# Exploring side-chain swaps in a minibinder against a Fur family regulator

The target is a Fur family transcriptional regulator from Thermoproteota.

Target sequence: MVAASGNVEERLVRLITELRRQGLRVTAQRLTIARIVFENIKDHPSFMEILEKVRQVMPSVSPSTVYNNLQLLEKLGLIKSFDVAGETRYDDTNPHINVVCLDNGKVLDIDHNATSIMDELVKMLGGDKRVYEVVVYAYCGKRGEASGPG

Starting binder sequence: SPRRIQRIDIDIELAGDSEAIPIVVRRQLRRVARNLGIKIDMEHDGNRVHVTVEAPEDMDADEIEEAVRDVAEHHAEIVARLDREAARARGLQ

This is the structural model for those sequences.
């Protein structure tokens, strides 16, 4: 039972390591919330989606508690966040650029060459601008739409 | 019946002096307000920031203050780091 659990477990080990390096306590609450986040991170969950999942395990948890745990994970560099249509979504920190598909609501990731694309954007801006965040909005469509008759 | 509202006043002294800092912090505090379903207003004078929060009384005020302070300080530090990197690229350091 190693494949999916192992990836989540590796992220939990990283969290424990970072908490200790920062002199922060390793608590059951932090580990429980983080596990739920890491189990779902590839789906780009929203804050409310994470809160709902955490409440299945910790029914009385406050939104503030969950939010502070997410903020901690982001400060430690274990997740990142971005806005989609006024909604905060969460993502892993692998080097990639998020693409928001306006026509179907999906979020795609560009992994290949993301770092070099960011470097080129900085150069095009003159090298003295500070790039805080990059999100691409696109119409993703389906070439030759293979979907069946509807 | 309406829920009772508490007011939380938070004074924060942010590192750095960039004009971008209050802009970025205000944007990030809007995200906090939206995610927690609370009202947040921000005023600033240079690197000093006063945040006013209106939230239901059954929300933990200390947790709300933690969220606000952590977000503001974290994103101010990101801006300050970006400024230092830009200054080094121009040979100012």
């Amino acid at each position: 039972m190693v494949a999916a659990s192992g990836n989540v477990e590796e992220r939990l080990v990283r969290l424990i390591t970072e908490l200790r390096r920062q002199g922060l306590r390793v608590t059951a609450q932090r580990l429980t919330i983080a596990r739920i986040v890491f189990e779902n991170i590839k789906d780009h969950p929203s804050f409310m989606e994470i809160l709902e999942k955490v409440r299945q395990v910790m029914p009385s948890v406050s939104p503030s508690t969950v939010y502070n745990n997410l903020q901690l994970l982001e400060k430690l560099g274990l997740i990142k966040s971005f806005d989609v249509a006024g909604e905060t979504r969460y993502d892993d920190t692998n080097p990639h650029i998020n693409v928001v598909c306006l026509d179907n609501g999906k979020v795609l990731d560009i992994d290949h060459n993301a770092t070099s694309i960011m470097d080129e954007l900085v150069k095009m801006l003159g090298g003295d601008k500070r790039v805080y965040e990059v999100v691409v909005y696109a119409y993703c469509g389906k070439r030759g739409e293979a979907s069946g008759p509807g | 019946s309406p829920r009772r509202i508490q007011r939380i006043d938070i004074d924060i002294e942010l590192a750095g002096d960039s004009e971008a800092i209050p802009i970025v912090v205000r944007r990030q505090l809007r995200r906090v307000a939206r995610n927690l379903g609370i009202k947040i207003d921000m005023e600033h004078d240079g690197n000093r920031v006063h945040v006013t929060v209106e939230a239901p009384e059954d929300m933990d005020a200390d947790e709300i203050e933690e969220a606000v302070r952590d977000v503001a300080e974290h994103h101010a530090e990101i801006v300050a780091r970006l400024d230092r990197e830009a200054a080094r690229a121009r040979g100012l350091q």

All structures and binding effects described here are computed predictions, not laboratory measurements.

## Variant 1: V32R

V32R is predicted to weaken binding severely relative to the template, meaning the best design so far, here the starting sequence. Val32, on the binder's first helix, rests against target Tyr67. With arginine there, the binder cannot be placed reliably on the target. A long, charged side chain probably fits poorly where a compact hydrophobic one meets an aromatic ring. Valine stays.

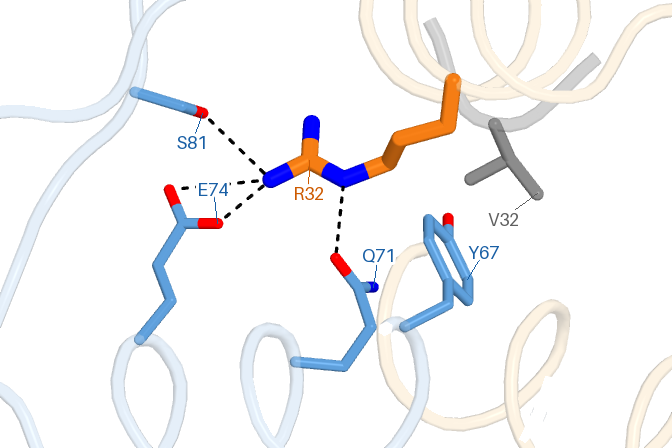
The V32R swap, with the old side chain in gray, the new one in orange and target Tyr67, Gln71, Glu74 and Ser81 in blue. In every panel, a dashed line is a polar contact in that particular model; some don't hold up in repeat predictions, and the text doesn't count them.

## Variant 2: R34L

The calculation disfavors R34L. In the first helix, binder Arg34 forms a salt bridge with target Asp83 and lies against target Gly86, hydrogen bonding to its backbone. Leucine only grazes Gly86, and binder Arg31 also loses its contact with target Phe82. Leucine's side chain offers neither a charge nor a hydrogen bond donor, which likely explains the cost. The template is unchanged.

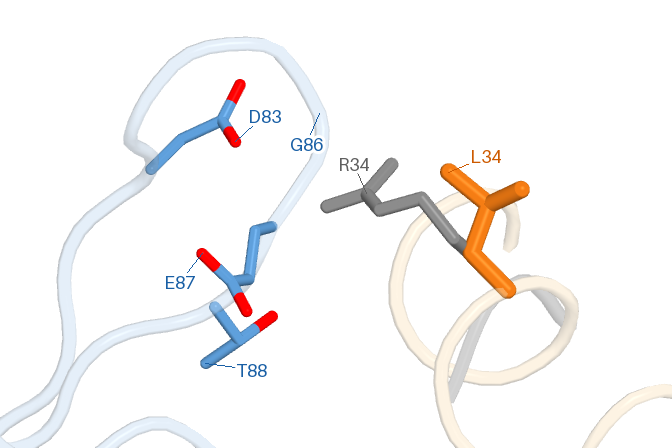
R34L beside target Asp83, Gly86, Glu87 and Thr88.

## Variant 3: R27I+N35R

R27I+N35R is computed to be highly unfavorable. Both positions lie on the binder's first helix: Arg27 pairs with target Glu133, while Asn35 nestles against target Phe47 and Tyr67 and hydrogen bonds to Thr88. The variant yields no trustworthy complex and is dropped. Isoleucine cannot form the salt bridge, and arginine may overfill the asparagine's space, but the two effects cannot be separated here.

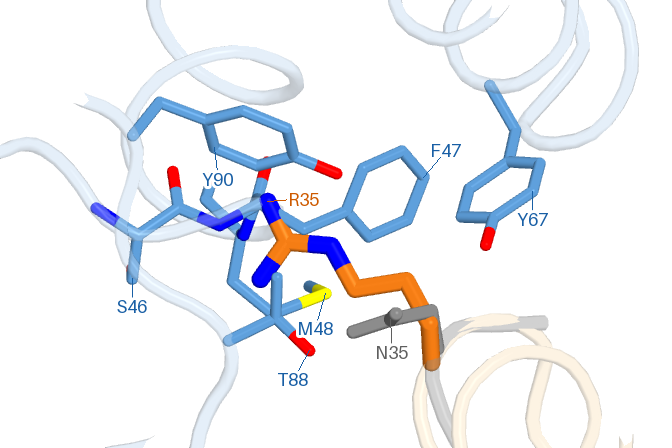
N35R overlaid on the template's pose, near target Phe47, Tyr67, Thr88 and Tyr90.

## Variant 4: L36A

L36A is predicted to be strongly deleterious. Leu36, also on the binder's first helix, covers target Pro63 and Tyr67, and trimming it to alanine leaves the binding arrangement uncertain. A lone methyl group presumably cannot reach across these two rings to bury their nonpolar surfaces. Leucine is retained.

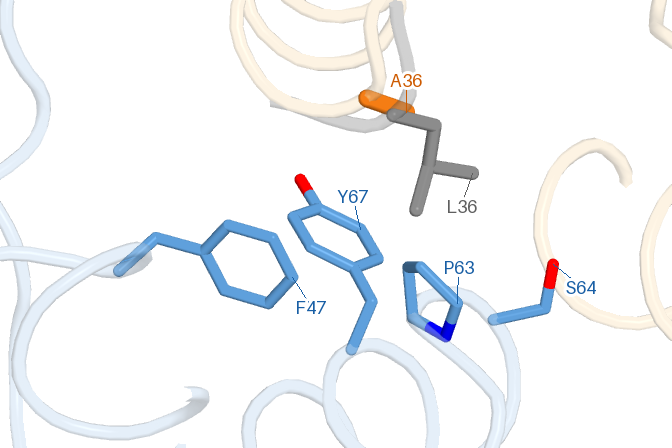
L36A superimposed on the template's pose, with target Phe47, Pro63, Ser64 and Tyr67.

## Variant 5: Q28H+H74R

The pair Q28H+H74R is predicted to weaken binding. On the binder's first helix, Gln28 hydrogen bonds to target Tyr132, whereas His28 makes no lasting contact here. On the second helix, Arg74 preserves the histidine's packing against target Lys75 and adds a salt bridge to target Glu74. Binder Val71, meanwhile, loses touch with target Gln71. A new salt bridge evidently does not guarantee a net gain, and neither swap is kept.

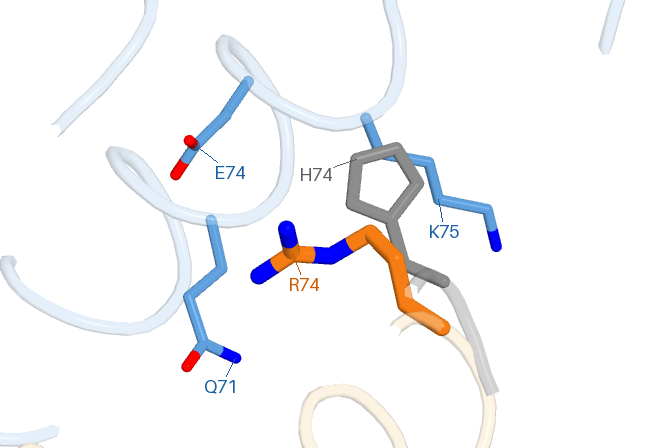
H74R with target Gln71, Glu74 and Lys75.

## Variant 6: D70E

D70E is predicted to be neutral. Asp70, on the binder's second helix, forms a salt bridge with target Lys75, and glutamate does the same despite its extra methylene group. Binder Arg31 loses its packing against target Phe82, with no evident net cost. The two acids appear interchangeable here, and the template stays as it is.

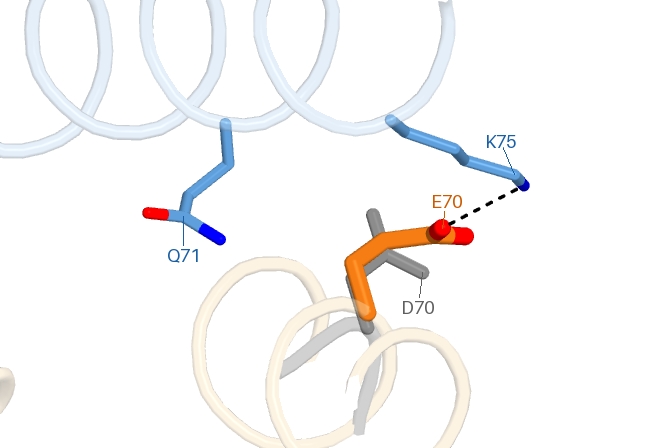
D70E near target Gln71 and Lys75.

## Variant 7: N35Y

The calculation heavily disfavors N35Y. Binder Asn35 combines packing against target Phe47 and Tyr67 with a hydrogen bond to Thr88, but tyrosine gives no dependable bound structure. Although aromatic neighbors can suit another ring, this site seems to have room only for something small, with a polar group at the proper distance from the threonine. Asparagine remains.

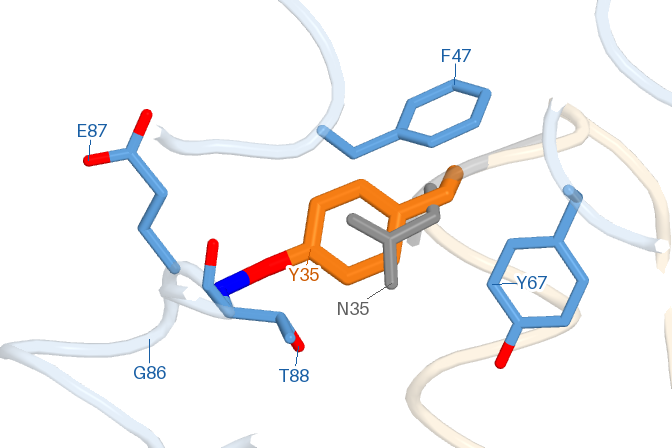
N35Y among target Phe47, Tyr67, Gly86 and Thr88.

## Variant 8: R34K

R34K is computed to be unfavorable. Lysine still lies against target Gly86, but it makes neither the backbone hydrogen bond to that residue nor the salt bridge to target Asp83. Taken with R34L, this suggests that binder position 34 needs more than bulk or positive charge. Arginine's broad guanidinium group can engage several partners at once, and the template keeps it.

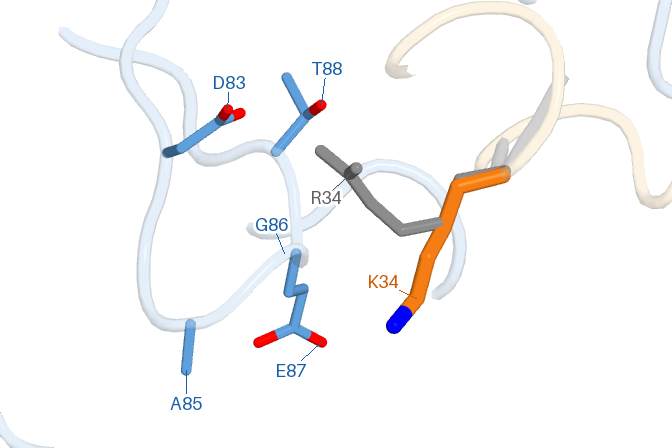
R34K alongside target Asp83, Gly86 and Thr88.

## Variant 9: Q28H

On its own, Q28H is predicted to leave binding about the same. Binder His28 reproduces the glutamine's hydrogen bond to target Tyr132 and also leans against that residue, but the added contact brings no clear benefit, so Gln28 stays. By inference, the penalty in variant 5 comes from H74R or from the way the two swaps combine.

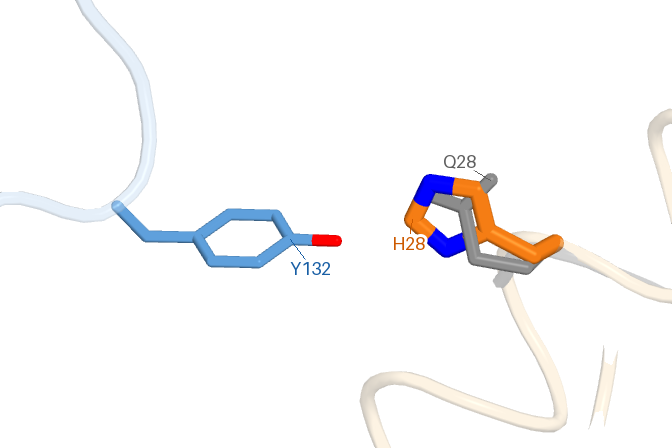
Q28H next to target Tyr132.

## Variant 10: E66D

E66D is neither favored nor disfavored by the calculation. Glu66, on the binder's second helix, rests against target Asn68, which the shorter aspartate only just reaches. Since loosening this contact makes so little difference, it probably contributes little. The template retains glutamate.

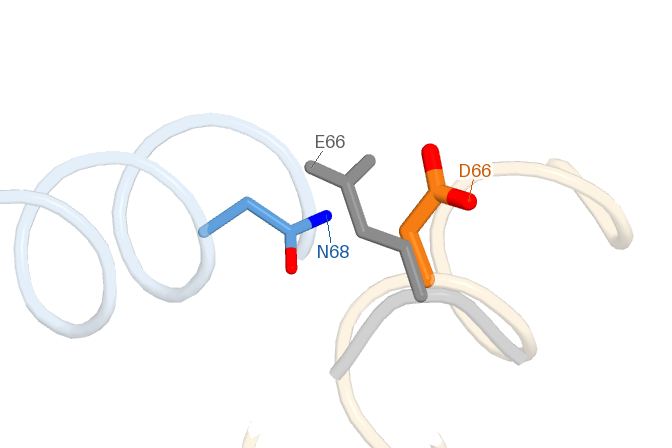
E66D beside target Asn68.

## Variant 11: D70N

D70N is predicted to strengthen binding. Binder Asp70 has a salt bridge to target Lys75, while the similarly sized, uncharged asparagine gives that up and merely brushes target Asn68. These contacts do not explain the gain. One possibility is that stripping water from an acid here, whether aspartate or glutamate, costs more than the ion pair repays. This variant becomes the template.

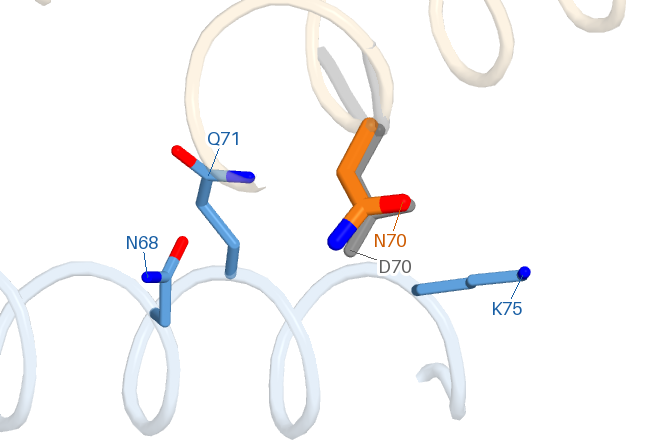
D70N with target Asn68, Gln71 and Lys75.

## Variant 12: V32I+N35F

V32I+N35F is predicted to be severely deleterious. Binder Val32 and Asn35 both touch target Tyr67, and with both enlarged, no convincing complex emerges. Phenylalanine also lacks a side-chain group that could hydrogen bond to target Thr88. The result fits the crowding inferred for tyrosine and arginine at position 35, though the effect of V32I alone remains unknown. Both swaps are discarded.

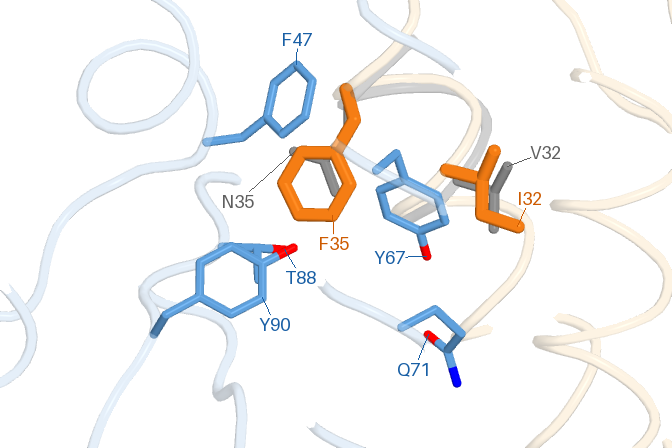
V32I+N35F near target Phe47, Tyr67, Gln71 and Thr88.

## Variant 13: R31K+H75I

R31K+H75I is strongly disfavored by the calculation. In the current template, Arg31 on the first helix hydrogen bonds to target Ser81, lies along Phe82 and Asp83, and forms salt bridges with Asp83 and Glu133. Binder His75, on the second helix, hydrogen bonds to target Tyr132.

The variant has no well-defined position on the target and is set aside. Lysine may be unable to sustain the arginine's network, and isoleucine cannot supply the histidine's hydrogen bond. Either swap, or both, could be responsible.

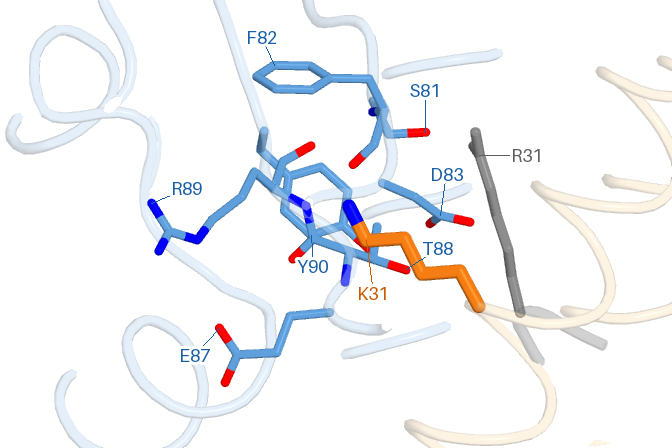
R31K overlaid on the template's pose, with target Ser81, Phe82, Asp83 and Thr88.

## Variant 14: H74Y

H74Y is computed to be favorable. Where binder His74 touches target Lys75, tyrosine spreads over both Glu74 and Lys75 of the target. Its larger ring plausibly covers more of their hydrocarbon stems. Elsewhere, binder Glu85 takes over from Ala86 in packing against target Arg130, and binder Arg31 loses contact with target Phe82, so the benefit may not be purely local. Tyr74 joins Asn70 in the template.

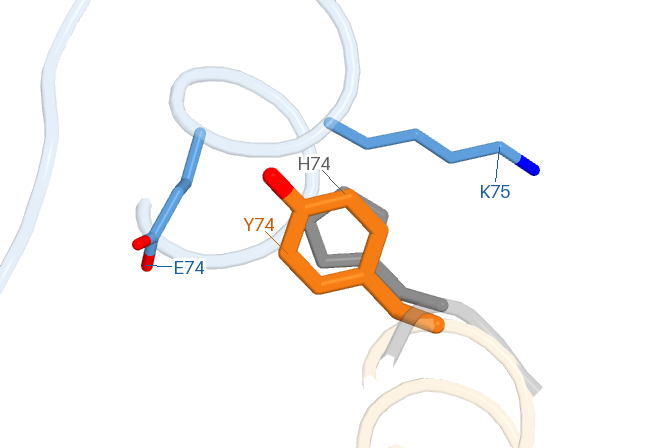
H74Y against target Glu74 and Lys75.

## Variant 15: N70I

N70I is predicted to weaken binding greatly. Binder Asn70 only skims target Asn68, yet with isoleucine the binder docks differently and position 70 has no persistent partner. Losing so light a contact hardly accounts for the effect. Aspartate, glutamate and asparagine are all tolerated, which suggests that a hydrophobic, beta-branched side chain is ill suited here. Asn70 stays.

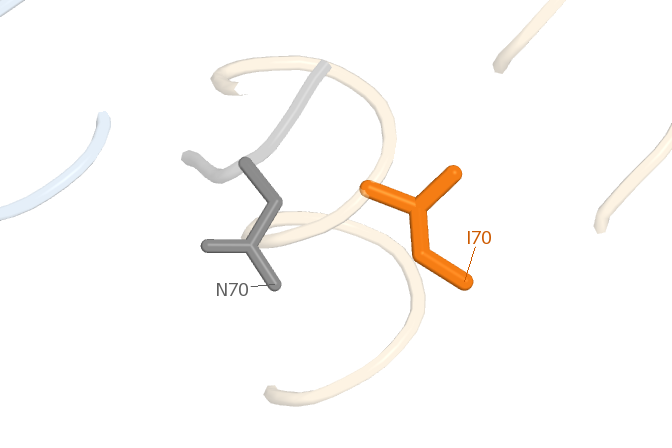
N70I, with the template binder laid onto the variant's pose and no target residue near enough to draw.

## Variant 16: A86N+R90K

The calculation disfavors A86N+R90K. Toward the end of the binder's second helix, Ala86 lightly touches target Asp128 and Arg130, and Arg90 rests on Asp128. Asn86 packs more fully against Arg130, but Lys90 finds no stable contact, and binder Glu85 loses its hold on Arg130. The losses may outweigh the gain, although neither swap can be singled out. The template is unchanged.

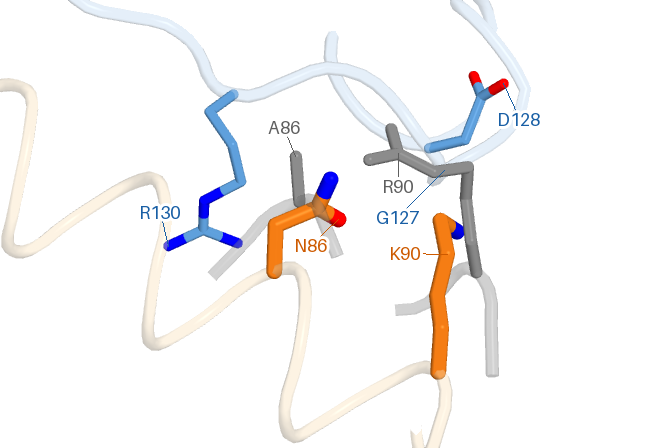
A86N+R90K near target Gly127, Asp128 and Arg130.

## Variant 17: P22M+V71S

P22M+V71S is predicted to be beneficial. At position 22 in the binder's first helix, neither proline nor methionine consistently touches the target. In the second helix, Val71 packs against target Gln71, which serine scarcely reaches. Nearby, binder Ala67 gains a backbone hydrogen bond to Gln71. Binder Arg34 adds a hydrogen bond to target Thr88, and binder Arg31 trades packing against target Asp83 for packing against Thr88.

A smaller residue at 71 may let the binder settle closer, and replacing proline may steady the first helix, but neither swap can take the credit alone. Both enter the template.

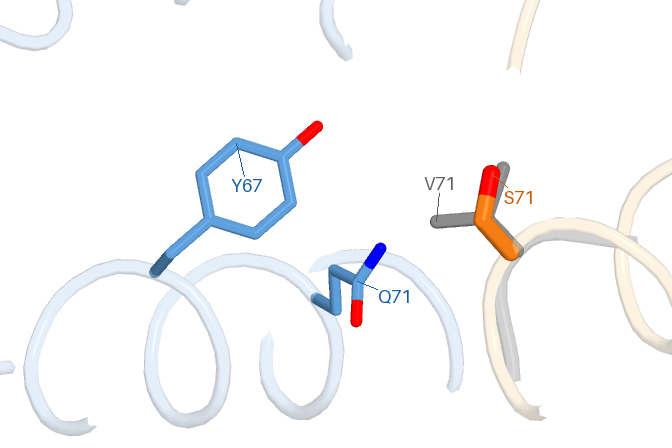
V71S beside target Tyr67 and Gln71.

## Variant 18: V24D+E85D

V24D+E85D is computed to be unfavorable. Val24, on the binder's first helix, sits against target Tyr132, whereas aspartate makes no sustained contact. On the second helix, Asp85 turns the glutamate's packing against target Arg130 into a salt bridge. However, binder Arg27 loses its salt bridge to target Glu133, and binder Arg90 parts from target Asp128. Placing a charge at a hydrophobic contact is a plausible cause, though the swaps are not tested separately. Neither is adopted.

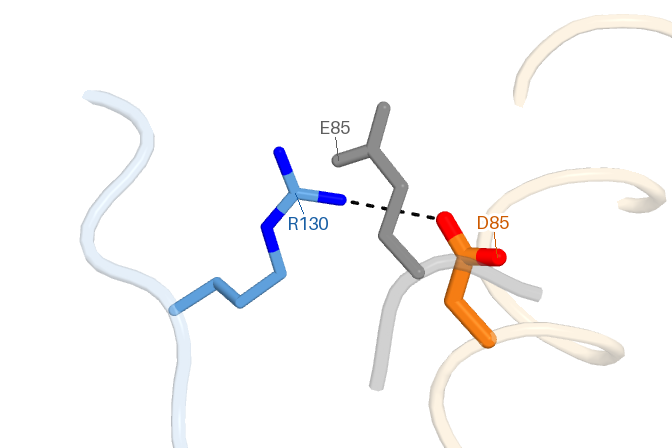
E85D next to target Arg130.

## The final design and what the target wants

The best design overall is variant 17, which carries P22M+D70N+V71S+H74Y. It is predicted to bind far more favorably than the starting design, and its interface is modelled with confidence.

Final binder sequence: SPRRIQRIDIDIELAGDSEAIMIVVRRQLRRVARNLGIKIDMEHDGNRVHVTVEAPEDMDADEIEEAVRNSAEYHAEIVARLDREAARARGLQ

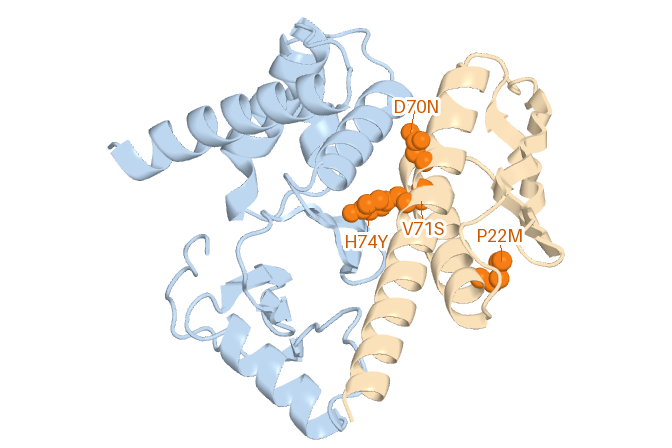
The whole final complex, with the target in pale blue, the binder in pale orange and the side chains changed by P22M+D70N+V71S+H74Y as orange spheres.

The predictions favor a close fit around target Tyr67, supplied by the binder's first helix: compact, hydrophobic Val32, small, polar Asn35 and the longer hydrophobic Leu36. Beside them, binder Arg31 and Arg34 engage the target from Ser81 to Thr88, both pairing with Asp83. The preference for arginine is shown directly at 34 and only suggested at 31.

On the second helix, the calculations prefer an uncharged polar residue at 70 and a tyrosine at 74, which in the final model also hydrogen bonds to the backbone of target Glu74. Serine at 71 and methionine at 22 are favored as a pair. Binder Glu63 and Ala67 add hydrogen bonds along the target from Ser62 to Gln71, hydrophobic binder residues Val24, Ile78 and Leu82 gather around target Tyr132, and binder Arg27 pairs with target Glu133. These contacts look worth preserving, though none is probed by a single swap.

The predictions argue against arginine at binder position 32, bulky residues at 35, a shortened side chain at 36, leucine or lysine at 34 and isoleucine at 70. They also give little support to adding salt bridges at the expense of existing contacts.